# Antibody Fv substitutions against a HicB family protein

Target, a HicB family protein from an Elusimicrobiota bacterium: MTRSDLALSCVIVRQPKGFTALCLDLDVASEGLSAAKAKRMLQEAVEFYLDSAIENNLPYLRHVPKAQDPRQTSPDSVIEEFVMRVGLAVQARA

Starting Fv: VH: QVQLQQPGAELVKPGASVKVSCKASGYTFTITAMYWVKQRPGQGLEWIGRIYPFSDRTNYNQKFKGKATLTVDKSSSTAYMQLSSLTSEDSAVYYCAIDTYDYSVPMDYWGQGTSVTVSS VL: DIVMTQSQKFMSTSVGDRVSVTCKASQNILDSLAWYQQKPGQSPKALIYSADERFSGVPDRFTGSGSGTDFTLTISNVQSEDLAEYFCQQLYSLPLTFGAGTKLELK

The site combined target strands (R14, F19, I79 to R85), adjoining loops and a helical stretch carrying K37, K39 and R40. The heavy chain lay mainly along I79 to M84, while the light chain covered R14 to F19 and L33 to R40. Numbering is sequential within each chain, rather than by an antibody scheme.

All structures and binding outcomes here are predictions from modelled interfaces, not measurements. Each step was compared with the parent, the best design up to that point.

## Step 1: light L30F

Light L30F, in CDR-L1, was predicted to bind worse. The leucine had rested against target K17 and G18, and with phenylalanine the complex could not be placed reliably. The ring may have lacked room in these surroundings. The starting design remained the parent.

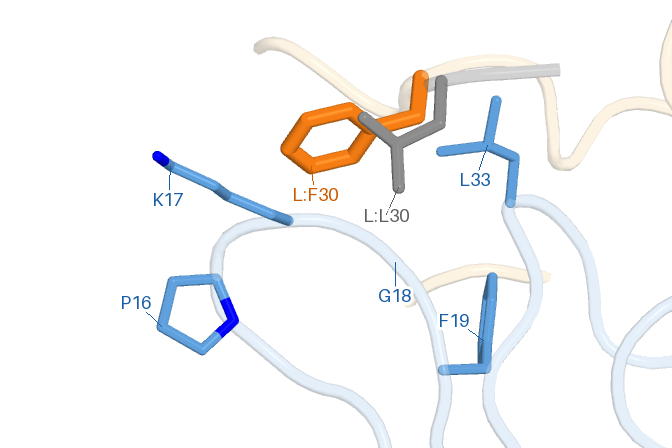
Light L30F beside target K17, G18 and F19, with the old side chain gray, the new one orange and target residues blue. Each close-up shows one of several predicted models, with close polar atoms joined by dashes; some don't hold up in repeat predictions, and the text doesn't count them.

## Step 2: heavy F54M + light L96Y

The modelled interaction got weaker with heavy F54M + light L96Y, and both were dropped. Heavy F54 in CDR-H2 had covered target E81, F82 and V83, while light L96 in CDR-L3 only grazed I79. The variant's pose was uncertain. Replacing a flat ring with a flexible chain could have hurt, as could the added bulk of tyrosine.

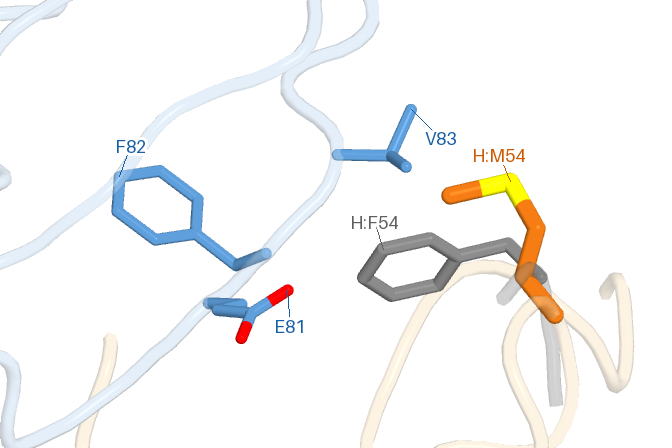
Heavy F54M with target E81, F82 and V83.

## Step 3: heavy Y101H + light S32R

Heavy Y101H + light S32R was much less likely to bind, by the model, and was discarded. Heavy Y101 in CDR-H3 had touched target M84, and light S32 in CDR-L1 sat against F19. No dependable pose emerged. A long, positive arginine plausibly fitted badly in a serine's space, though the histidine may have contributed.

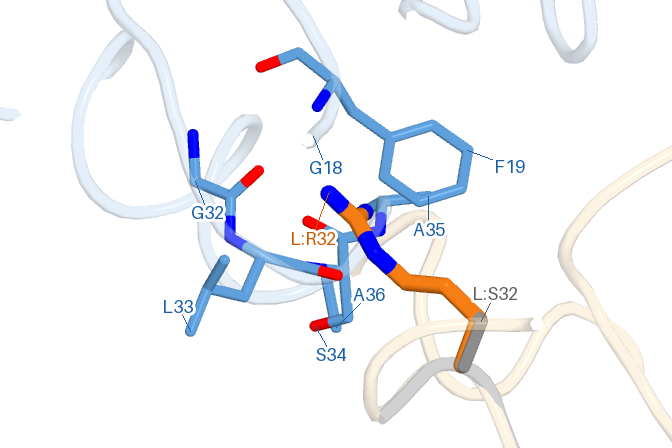
Light S32R, overlaid on the parent's pose, near target F19, L33 and S34.

## Step 4: heavy I31M + light Y92A

Heavy I31M + light Y92A was predicted to bind better and became the parent. In CDR-H1, methionine kept the backbone hydrogen bond and side-chain contact with target V83 and also reached R85. In CDR-L3, alanine gave up the tyrosine's packing against target R14 and its bond to the Q15 backbone, but still touched F19 and bonded to R14 through its own backbone.

Nearby, light N28 gained a backbone bond to target R14 and light L30 met F19, while light S93 lost R14. Heavy R57 settled against target E81, and heavy S104 left K39. Removing the ring may have let the light loops reseat, but neither substitution was tested alone.

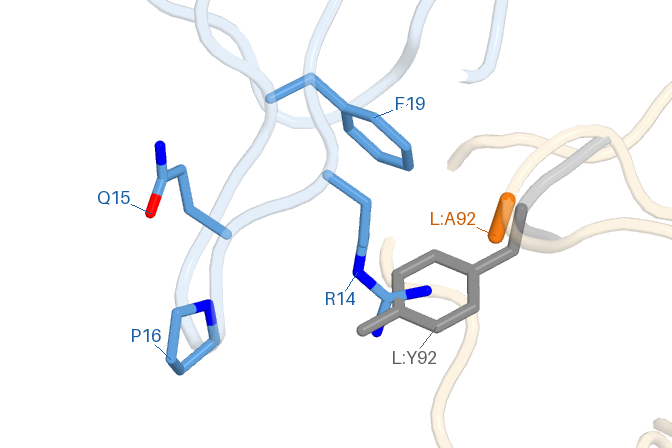
Light Y92A with target R14, Q15, P16 and F19.

## Step 5: heavy Y101W + light S50H

Heavy Y101W + light S50H scored far below the parent and was not kept. Heavy Y101 had by now been lying against target K39, while light S50 in CDR-L2 hydrogen-bonded to S34 and touched K37. Both replacements were larger, and the resulting pose was unreliable, so crowding at either position was possible.

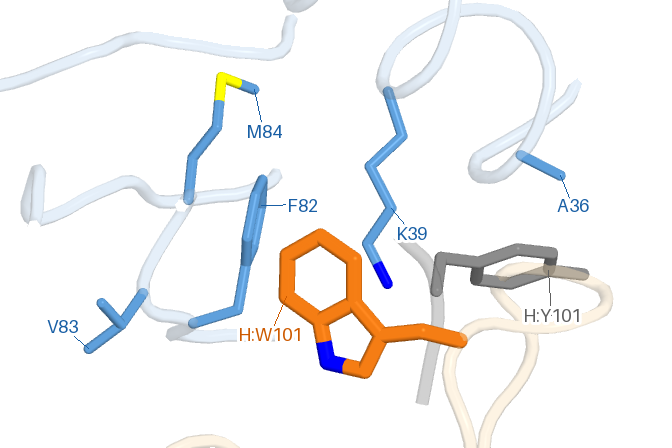
Heavy Y101W near target K39, F82 and M84.

## Step 6: heavy Y103D + light Y49V

Heavy Y103D + light Y49V left predicted binding about level, and the parent stayed. In CDR-H3, the tyrosine's contact with target Q43 gave way to an aspartate against K39. The light framework valine lost the tyrosine's contact with target A36. Either both rings mattered little here, or an acid beside lysine offset a loss.

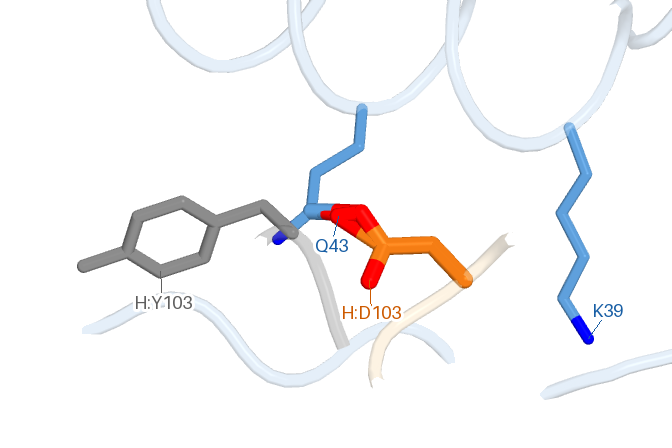
Heavy Y103D near target K39 and Q43, with the parent overlaid on the new pose.

## Step 7: light L30F

On this parent, light L30F scored about the same and was not adopted. Leucine had touched target G18 and F19, and phenylalanine extended that to R14, K17 and L33, yet the wider contact brought no computed gain. The contrast with step 1 suggested that context mattered, perhaps through space freed by light Y92A.

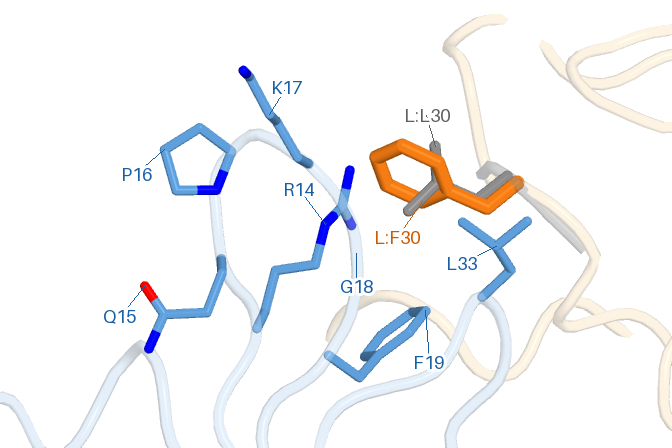
Light L30F among target R14, K17, G18, F19 and L33.

## Step 8: light S50T

The modelled interaction became much weaker with light S50T alone, so serine stayed. It had bonded to target S34 and rested against K37, whereas the threonine variant had no trustworthy pose. Threonine keeps the hydroxyl but adds a methyl branch, which suggested a tight space, consistent with the histidine result in step 5.

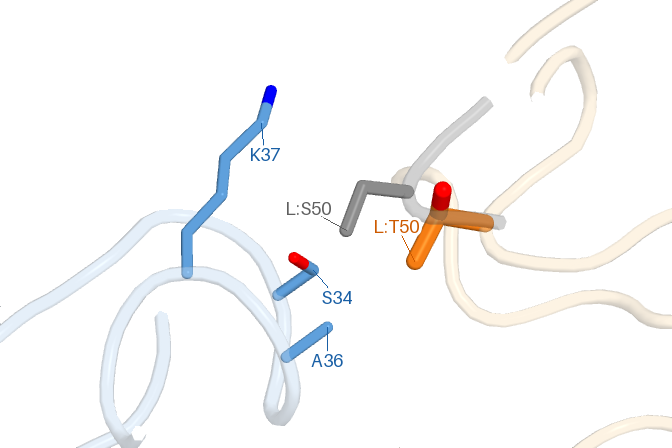
Light S50T with target S34, A36 and K37.

## Step 9: light L30I + light S32I

Light L30I + light S32I was computed to be strongly unfavorable and was dropped. Light L30 had met target G18 and F19, while light S32 touched F19 and S34 and bonded to the A35 backbone. The model could not place this variant with confidence. As with arginine, bulk at light position 32 was a plausible cause, although branching at position 30 could also have interfered.

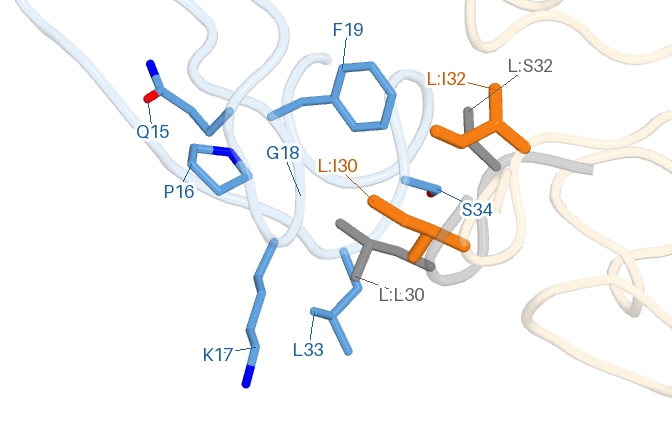
Light L30I + light S32I near target G18, F19, L33 and S34.

## Step 10: light L30F + light S32G

The modelled interaction got stronger with light L30F + light S32G, which became the parent. Phenylalanine again spread across target R14, K17, G18, F19 and L33. Glycine gave up the serine's bond to target A35 and only brushed L33 and S34.

Since light L30F alone had been neutral on the same parent, glycine appeared to make the difference, perhaps by giving the loop room or flexibility. It was never tested with leucine at light position 30.

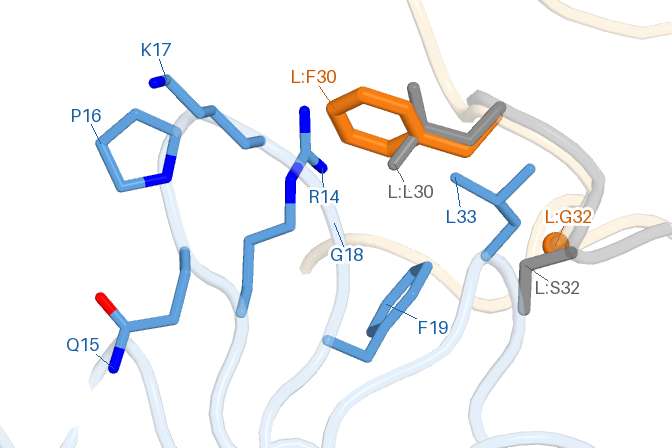
Light L30F + light S32G with target R14, K17, G18, F19 and L33.

## Step 11: heavy Y52F + light L94Y

Heavy Y52F + light L94Y was predicted to bind far worse and was set aside. Heavy Y52 in CDR-H2 had lain against target E81 and bonded to its backbone, while light L94 in CDR-L3 skimmed V78 and I79. The new pose was uncertain. Phenylalanine lacks the hydroxyl that presumably made that bond, but the larger light-chain residue could equally have obstructed the fit.

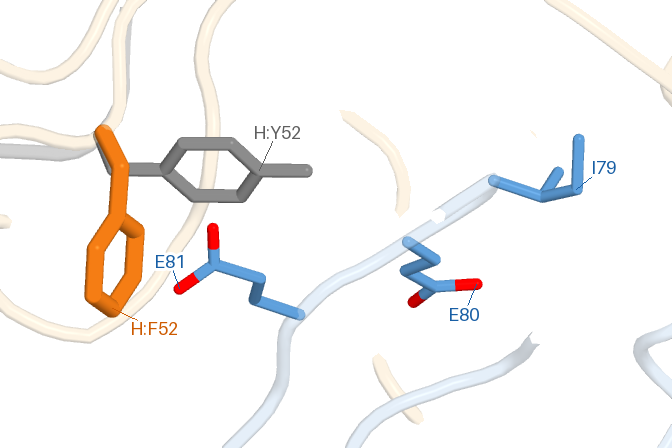
Heavy Y52F, overlaid on the parent's pose, beside target I79, E80 and E81.

## Step 12: light N28F + light E53G

Light N28F + light E53G scored far below the parent, which was retained. Position 28 in CDR-L1 kept its backbone bond to target R14. In CDR-L2, glycine lost the glutamate's salt bridge to target R40, and light Y49 came away from A36. The salt bridge was the likelier cause, since losing the A36 contact had been tolerated in step 6, though the phenylalanine was not tested separately.

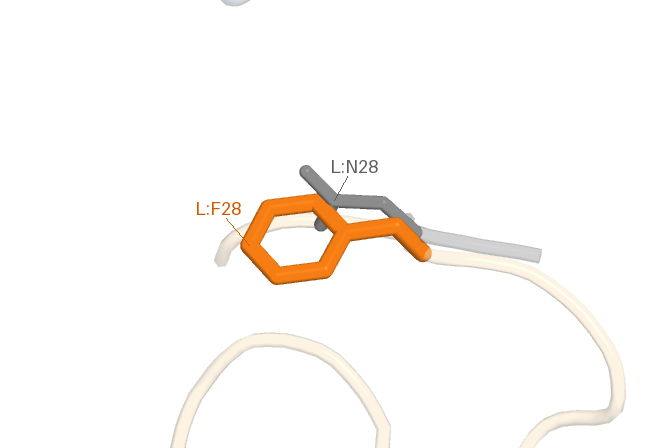
Light N28F, with no target residue near enough to be drawn.

## Step 13: light A92S + light L94S

Light A92S + light L94S was less likely to bind, by the model, and was not carried forward. Serine at position 92 still bonded to target R14 and touched F19, while serine at 94 lost the faint contact with V78 and I79. Polar groups may have suited these greasy neighbours poorly, but such small contact changes did not clearly explain the result.

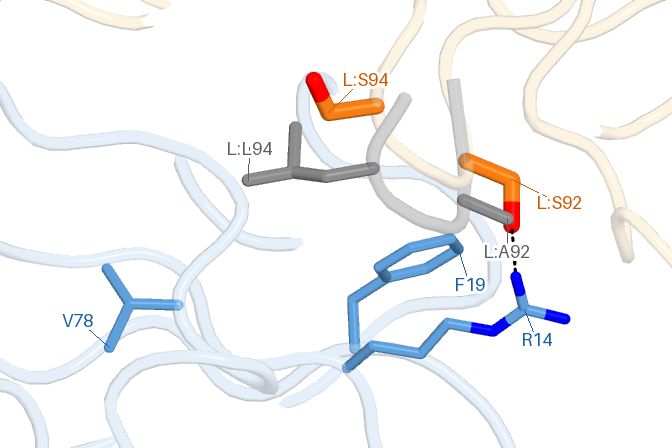
Light A92S + light L94S with target R14, F19 and V78.

## Step 14: heavy R50V

Heavy R50V, in CDR-H2, was predicted to bind far better and became the parent. Arginine had hydrogen-bonded to the backbone of target V78 and I79, whereas valine made no lasting target contact. Its neighbours gained instead: heavy Y52 met target E80, heavy S55 bonded to E81, and heavy R57 lay against R71.

Burying a charge costs favorable contact with water, and the arginine's bonds may not have repaid that. Its removal probably also let the loop sit closer to the strand.

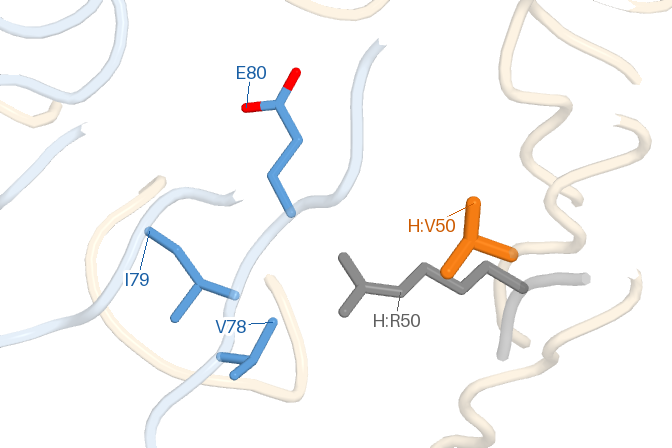
Heavy R50V with target V78, I79 and E80.

## Step 15: heavy F54E + heavy V105A

The modelled interaction weakened with heavy F54E + heavy V105A, and neither was kept. Glutamate lost the ring's cover over target E81 and F82 and only grazed V83, while heavy S55 lost its bond to E81. In CDR-H3, alanine lost a marginal contact with target A36. The ring seemed the larger loss, in line with step 2, and an acid near target E81 may have added repulsion.

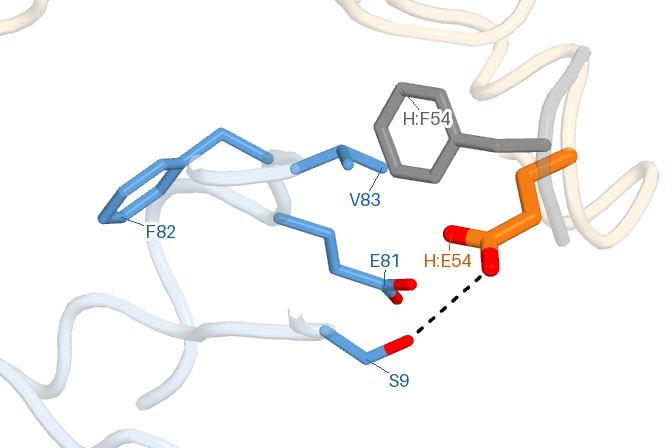
Heavy F54E near target E81, F82 and V83.

## The resulting design

The best design came from step 14 and carried heavy I31M + heavy R50V + light L30F + light S32G + light Y92A. It was predicted to bind far better than the start, with a confidently modelled interface.

Final Fv: VH: QVQLQQPGAELVKPGASVKVSCKASGYTFTMTAMYWVKQRPGQGLEWIGVIYPFSDRTNYNQKFKGKATLTVDKSSSTAYMQLSSLTSEDSAVYYCAIDTYDYSVPMDYWGQGTSVTVSS VL: DIVMTQSQKFMSTSVGDRVSVTCKASQNIFDGLAWYQQKPGQSPKALIYSADERFSGVPDRFTGSGSGTDFTLTISNVQSEDLAEYFCQQLASLPLTFGAGTKLELK

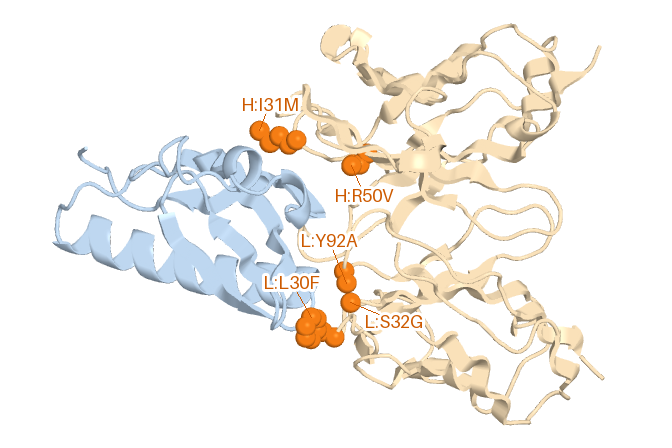
The whole final complex, with the target pale blue, the binder pale orange and side chains that differ from the start as orange spheres.

## What the predictions favored

Along target E80 to R85, the predictions favored heavy Y52 bonding to the backbone, an aromatic ring at heavy 54, and S55 and R57 engaging E81. Heavy M31 covered target A7, V83 and R85. The clearest isolated gain came from a small, uncharged valine replacing arginine at heavy 50.

Around target F19, they favored phenylalanine at light 30 together with glycine at 32 and alanine at 92. On the basic helix, the best design paired light D31 with target K37, light E53 with R40 and heavy D99 with K39, although no such acid was changed alone. Heavy Y103 also contacted target K39, Q43, F82 and M84, but had appeared replaceable in an earlier parent.

The predictions argued against anything larger than serine at light 50. With less certainty, because the substitutions came in pairs, they disfavored bulk at light 32, loss of light E53, and replacement of heavy Y52, F54, Y101 or light L94. Overall, making room in the right places appeared more useful than simply adding contacts.